Engineer: Which surface of the target does this nanobody cover? The target is a bacterial RelE/StbE family mRNA interferase toxin.

Target sequence: MIIHVHRRFKKRYVKLSPFLREKIDRVIMLFEQTPFAPSLCNHALVGALKDKRAISVTSDIRIIYEMEGEHAVVLFLDVGRHGQVYK

Starting nanobody: QVQLQESGGGLVQPGGSLRLSCAASGRTLSIFNVGWFRQAPGKGREFVASIDGDDGSTDYTDSVKGRFTISRDNAKNTMYLQMNNLKPEDTATYYCARGGLSLGVIREENVYHWGQGTQVTVSS

Predicted complex (target, then binder):
Amino acid sequence: MIIHVHRRFKKRYVKLSPFLREKIDRVIMLFEQTPFAPSLCNHALVGALKDKRAISVTSDIRIIYEMEGEHAVVLFLDVGRHGQVYK
Amino acid sequence: QVQLQESGGGLVQPGGSLRLSCAASGRTLSIFNVGWFRQAPGKGREFVASIDGDDGSTDYTDSVKGRFTISRDNAKNTMYLQMNNLKPEDTATYYCARGGLSLGVIREENVYHWGQGTQVTVSS
């Protein structure tokens, strides 16, 4: 799995608390190993975010990403609260 | 799982040089904090050098500043440690390490993946 990070993801990530950044790091490590691990709640998105996917960091914090080749290449597009990233 | 593979260790005389390599098999290094730690016999594992995944800034433990240079080749998904003017006190097992996306110096408690280690011995 080759992972890329979008500028929007970076900008939002660096503004999050150290606690949330560490939790995001652990989620990314789990995702790299097992992208469909149950705790990630990995699911396809619809509407304006068609062809994107989401994984859960907390009950409210999500990572939005896209992939190629069954997770051969992954781009993390955005991270933040549910209402913020689905706009 | 992430698999990190070190190479380039060996026996060298004092004042000599070695270049360590760390390759990640099928895994990304370029966006993560990555670095080198070492462990001498009978001692704990200590930080040597790191390169930040965001801005590429480097950090070194004081005892290696000016002698060691960490670098990264993103096209080869490989990290390097150039070790010059080696001293007997540099004798240790050297481990490559991948941390998270967090900014700053990589700490042992924030290393998520370790290599198997490569031996460096500096002896006349």

Analyst: It covers a helical face and the neighboring N-terminal strand. The target offers nonpolar side chains there, including Ile3, Val5, Phe9, Tyr13, Ile28 and Met29, among charged ones such as Lys10, Glu22, Asp25 and Glu32. The binder's CDR1 lies along the strand, CDR2 reaches target Lys10, and CDR3 spreads over the helices. Numbering runs sequentially along each chain, not by an antibody scheme. All structures and binding outcomes here are computed, and none is measured.

Engineer: What comes of R27Y in CDR1, with G99V and L103G in CDR3?

Analyst: Predicted affinity is lower than for the starting design. Binder Arg27 rests against target Glu32, which tyrosine only grazes, and glycine at 103 gives up the leucine's contact with target Val14. Position 99 stays marginal. Despite gains elsewhere, binder Leu101 also loses target Ile28. The lost packing may explain the drop, but no single change can be blamed.

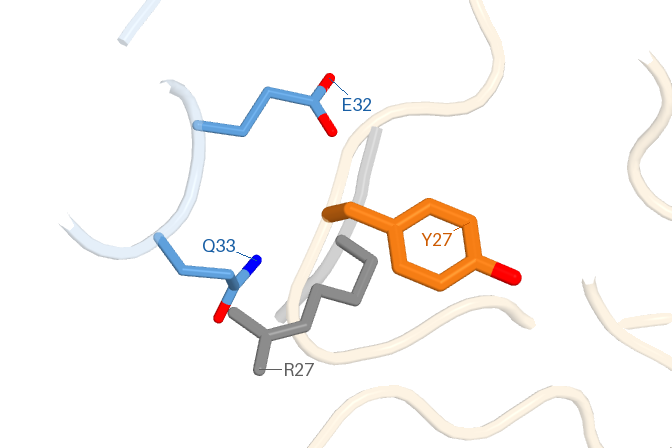
R27Y near target Glu32 and Gln33, with the old binder overlaid on the new pose, the old side chain gray, the new one orange and target residues blue. Dashes in these pictures mark polar contacts in a single prediction; the text follows the consensus of the predictions, so the two can differ.

Engineer: And I31L in CDR1, with R98E, L103M and Y112T in CDR3?

Analyst: The calculation strongly disfavors them, and finds no reliable binding pose. In the starting design, binder Ile31 touches target Ile3 and Val5, Leu103 meets target Val14, and Tyr112 covers target Asp25, Arg26 and Met29. Binder Arg98 forms a salt bridge with target Glu32, so glutamate there would set like charges together, one plausible cause among several.

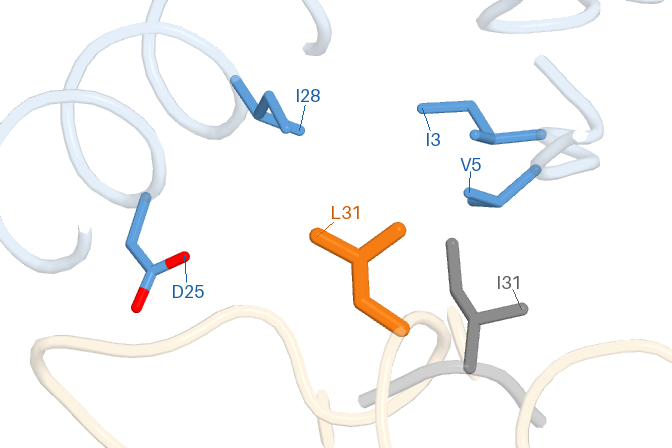
I31L with target Ile3, Val5, Asp25 and Ile28.

Engineer: How does I31Y fare with G100K and L101K in CDR3?

Analyst: Predicted affinity is far lower, again without a dependable pose. Binder Leu101 normally nestles among target Phe9, Tyr13 and Ile28, where a charged lysine is probably costly to bury. The larger side chains at 31 and 100 could also crowd the interface.

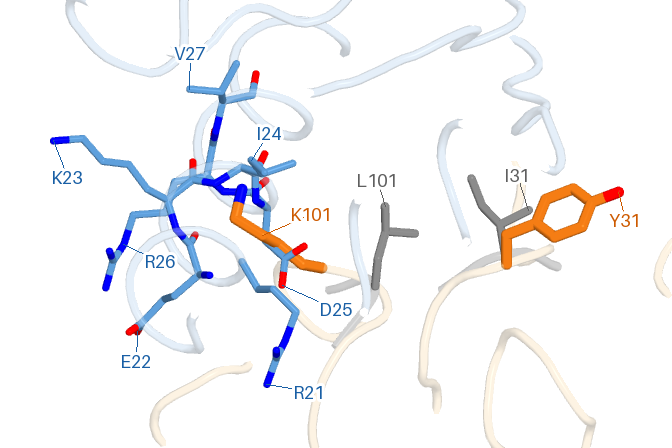
L101K and I31Y, overlaid on the earlier design's pose, with target Arg21 through Val27.

Engineer: What about D54L in CDR2, plus N110R and Y112F in CDR3?

Analyst: Predicted affinity is higher, making this the best design so far, and all three changes carry forward. Binder Leu54 trades the aspartate's salt bridge to target Lys10 for a backbone hydrogen bond and packing against Lys10 and Tyr13; a lysine's long hydrocarbon stem can be a good partner for leucine. Binder Arg110 forms a salt bridge with target Glu22, which asparagine hardly reaches. Binder Phe112 keeps the ring against target Arg26 and Met29. The credit belongs to the set.

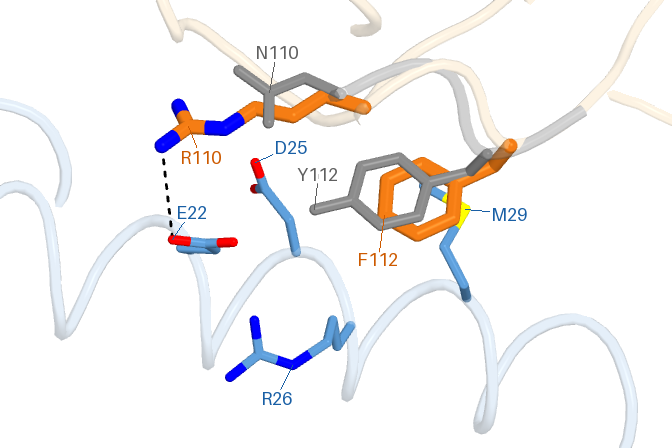
Y112F and N110R with target Glu22, Asp25, Arg26 and Met29.

Engineer: What does L101N do alone?

Analyst: It is heavily disfavored by the calculation, and no convincing pose emerges. The binder's leucine fits against target Phe9, Tyr13 and Ile28 while its backbone hydrogen-bonds to target Asp25. Asparagine is similar in size but polar, which suggests that this patch needs a nonpolar partner.

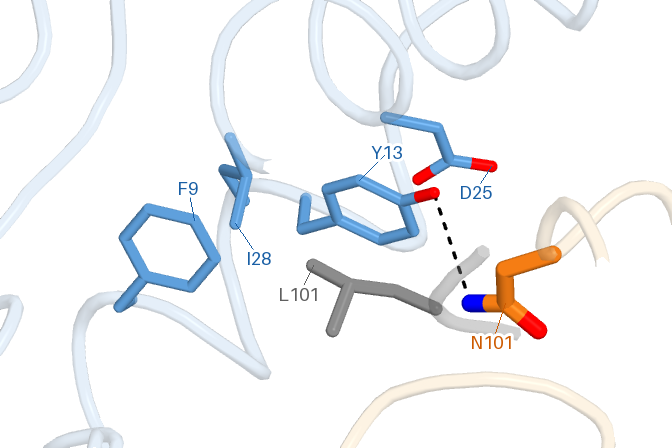
L101N with target Phe9, Tyr13, Asp25 and Ile28.

Engineer: Suppose CDR3 takes R98K, R110I and F112I?

Analyst: Predicted affinity falls far below that of the best design so far. Binder Lys98 preserves the salt bridge to target Glu32, but Ile110 cannot make one with target Glu22. Binder Ile112 touches target Asp25 and Met29 while losing Arg26, and binder Phe32 comes off target Met29. Losing both a charge pair and an aromatic ring may account for it.

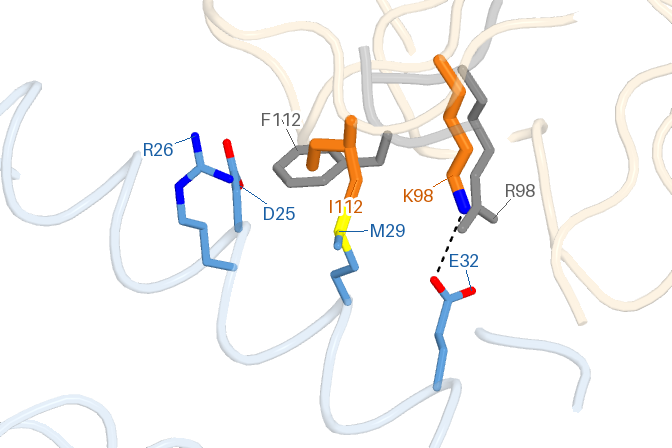
F112I and R98K with target Asp25, Arg26, Met29 and Glu32.

Engineer: And G100N, L101I and F112L in the same loop?

Analyst: This combination is strongly disfavored by the calculation. Binder Asn100 gains contact with target Asp25, but Ile101, while keeping target Tyr13 and Asp25, no longer reaches Phe9 or Ile28. Binder Leu112 retains only target Met29, and binder Phe32 loses target Ile28. Isoleucine branches closer to the backbone than leucine, so shape may matter at 101 as well as hydrophobicity, though this trial does not isolate it.

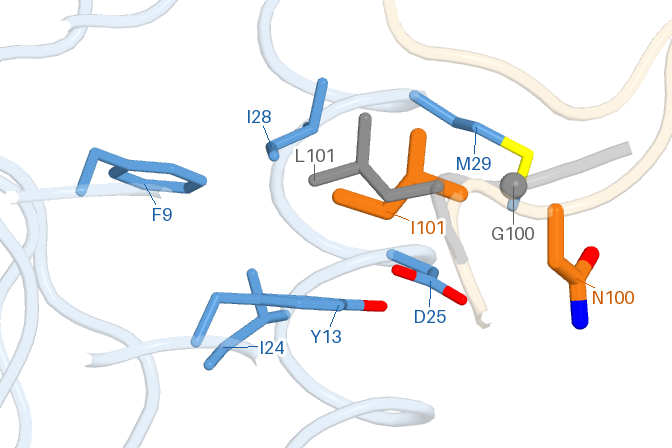
L101I and G100N with target Phe9, Tyr13, Ile24, Asp25, Ile28 and Met29.

Engineer: What happens with G26L and I31L in CDR1, L54G in CDR2 and R110G in CDR3?

Analyst: Predicted affinity is much lower, and the binder shifts on the target. The new glycines give up packing on target Lys10 and Tyr13 and the salt bridge to target Glu22. Binder Leu31 keeps target Ile3 but loses Val5, while Leu26 lands on target Met29. Binder Arg98 also parts from target Glu32. The contacts gained in the shifted pose apparently fail to compensate.

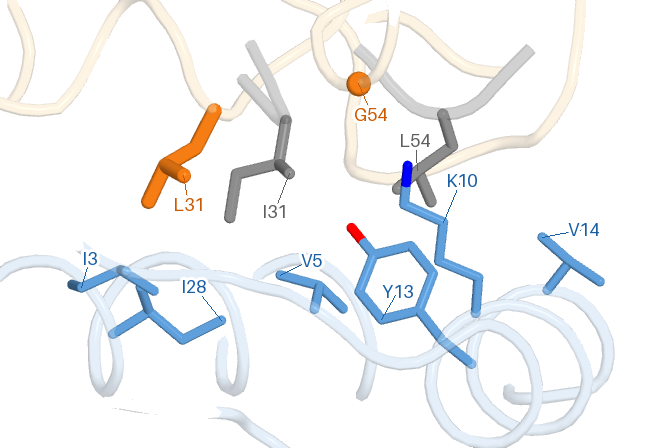
I31L and L54G with target Ile3, Val5, Lys10, Tyr13, Val14 and Ile28.

Engineer: What about I31V by itself?

Analyst: The calculation favors it, so it joins the best design so far. The binder's valine meets target Ile3 and Val5 just as isoleucine does. A smaller branched side chain may sit more comfortably against the strand, but the contacts themselves do not explain the gain.

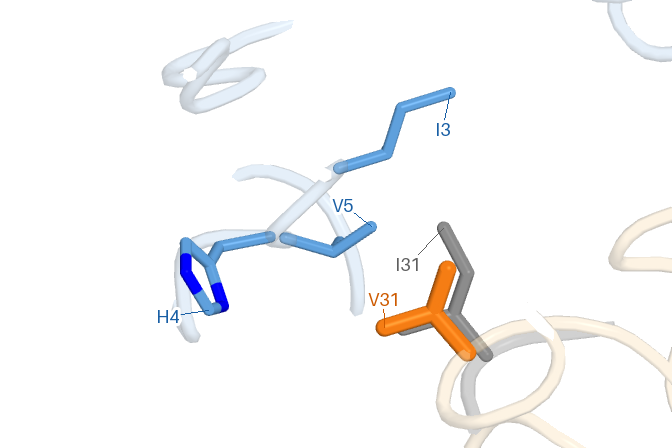
I31V with target Ile3, His4 and Val5.

Engineer: And its CDR1 neighbor, with F32L?

Analyst: Predicted affinity is sharply lower. Binder Phe32 spans target Ile3, Ile28 and Met29, linking strand and helix, whereas leucine reaches only Met29. Binder Thr28 also loses its hydrogen bond to the backbone of target Ile3. The broad ring seems to fill this space and steady CDR1.

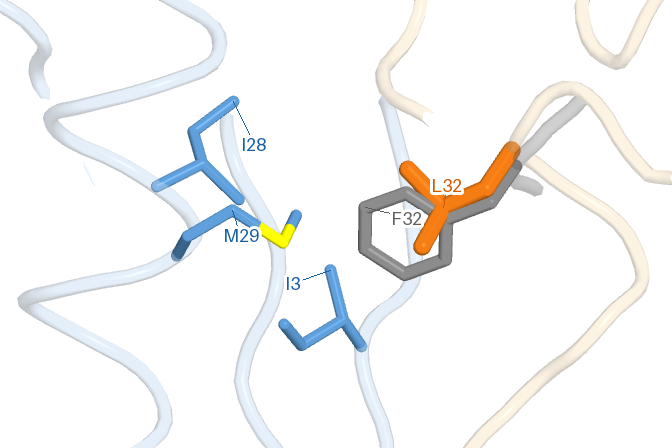
F32L with target Ile3, Ile28 and Met29.

Engineer: How does S102G in CDR3 compare?

Analyst: Predicted affinity is essentially unchanged, and serine stays. Binder Ser102 hydrogen-bonds to target Tyr13 and Asp25 through both side chain and backbone, while glycine here only brushes Tyr13. Binder Leu103 gains contact with target Arg21, which may offset the loss. Those hydrogen bonds may also be worth little, since water can satisfy the same groups.

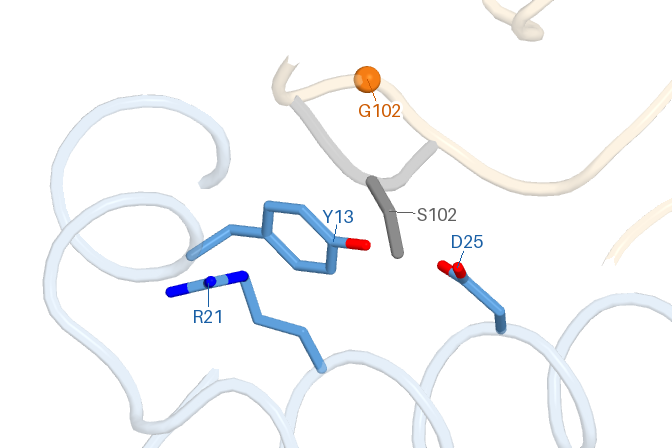
S102G with target Tyr13, Arg21 and Asp25.

Engineer: What of G26A and S30A in CDR1, together with R110I?

Analyst: They are disfavored by the calculation. Binder positions 26 and 30 have only glancing contact, with target Met1 and Ile3 respectively, and alanine adds nothing at either. The clearest loss is binder Arg110's salt bridge and packing with target Glu22, making it the likeliest cause, though not a proven one.

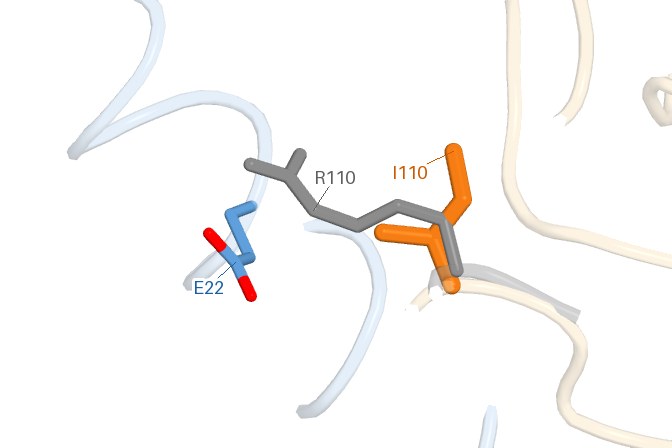
R110I with target Glu22.

Engineer: What does V34M in CDR1 do?

Analyst: Predicted affinity stays about level, and the change is not kept. Neither valine nor methionine at this binder position has lasting contact with the target, which fits the neutral result.

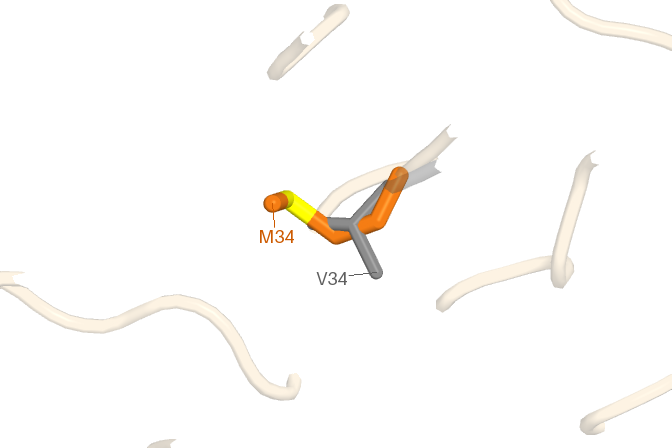
V34M, with no target residue near enough to draw.

Engineer: And R27K in CDR1, with G100V and R110E in CDR3?

Analyst: Predicted affinity is far lower, with no trustworthy pose. In the best design so far, binder Arg27 pairs with target Glu32 and binder Arg110 with target Glu22. Lysine keeps the charge at 27, but glutamate at 110 would probably repel its former partner. Valine at 100 also adds bulk close to target Asp25 and Met29. Their effects cannot be separated.

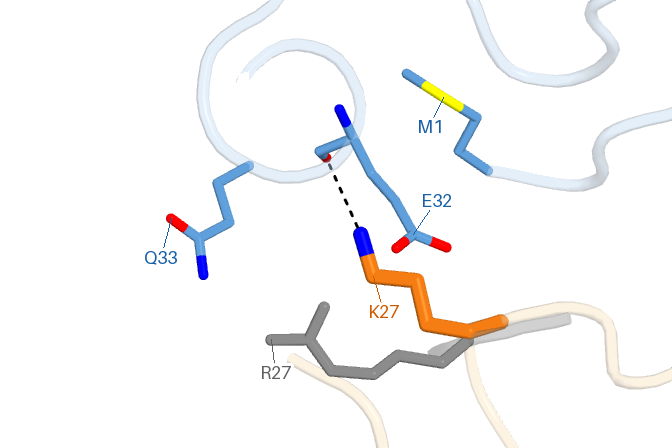
R27K with target Met1, Glu32 and Gln33.

Engineer: What about H113P at the end of CDR3?

Analyst: The calculation disfavors it by a wide margin. Binder His113 only skims target Met29 and Glu32, and proline makes no stable contact, yet the effects spread. Binder Arg27 loses its salt bridge to target Glu32, Phe32 loses target Met29, and Phe112 loses target Asp25, although binder Arg107 gains a salt bridge to target Glu22. Proline restricts the backbone and lacks an amide hydrogen, so it may distort the loop's base.

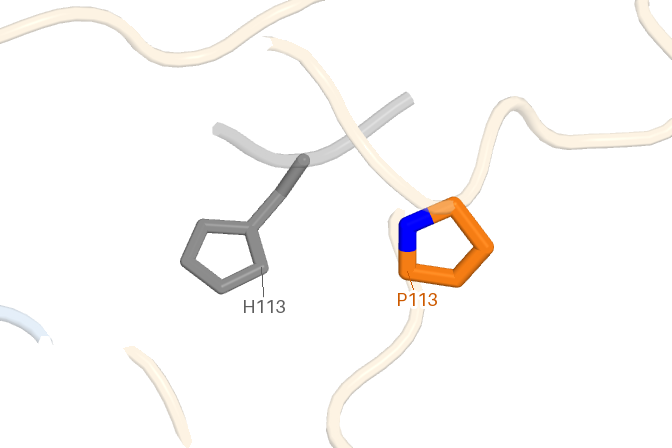
H113P, with the old binder overlaid on the new pose and no target residue near enough to draw.

Engineer: How do V34M, D52N in CDR2, and S102G and I106L in CDR3 fare together?

Analyst: Predicted affinity is higher, and all four changes are kept. Binder positions 34, 52 and 106 have no persistent target contact before or after. Gly102 this time retains backbone hydrogen bonds to target Tyr13 and Asp25. Binder Leu103 adds target Arg21, and binder Arg27 hydrogen-bonds to the backbone of target Glu32. Since V34M and S102G are each neutral alone, the gain may come from the other changes or from the combination; the contacts do not settle it.

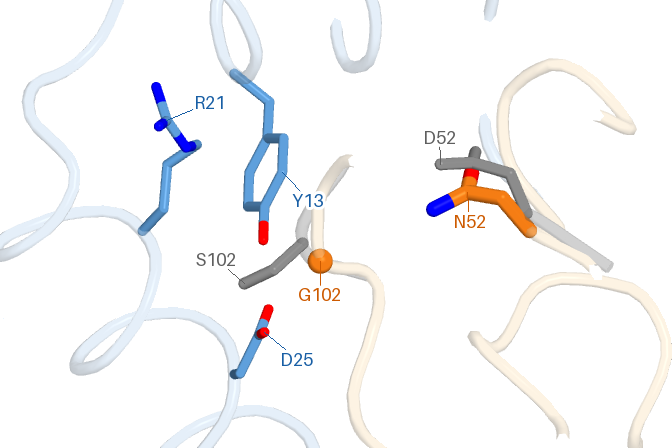
S102G and D52N with target Tyr13, Arg21 and Asp25.

Engineer: Which design is best overall?

Analyst: That one, carrying I31V, V34M, D52N, D54L, S102G, I106L, N110R and Y112F. Its predicted affinity is far higher than the starting design's, and its interface is modelled with confidence.

Final nanobody: QVQLQESGGGLVQPGGSLRLSCAASGRTLSVFNMGWFRQAPGKGREFVASINGLDGSTDYTDSVKGRFTISRDNAKNTMYLQMNNLKPEDTATYYCARGGLGLGVLREERVFHWGQGTQVTVSS

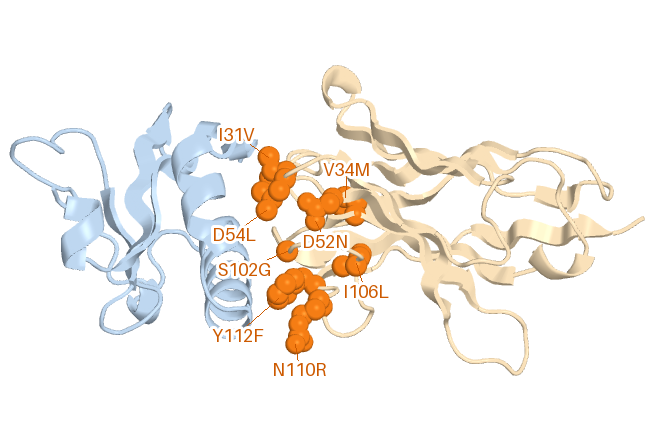
The final complex, with the target pale blue, the binder pale orange and side chains that differ from the start as orange spheres.

Engineer: So what does this target want from a binder?

Analyst: The predictions favor a closely fitted nonpolar center. The firmest evidence is for binder Leu101 against target Phe9, Tyr13 and Ile28, binder Phe32 across target Ile3, Ile28 and Met29, and a compact valine at 31 beside target Val5. Grouped changes also point to an aromatic ring at binder 112 over target Arg26 and Met29, leucine at 54 against target Lys10 and Tyr13, and leucine at 103 against target Val14 and Arg21.

Around that center, the favored designs place binder Arg27 and Arg98 at target Glu32, and binder Arg110 at target Glu22, despite the like charge of target Arg26 nearby. Binder 102 can hydrogen-bond through its backbone alone. The predictions argue against a polar residue at binder 101, shrinking the ring at 32, and proline at 113. Less certainly, they also disfavor acidic residues facing the target's glutamates and anything larger than glycine at binder 100.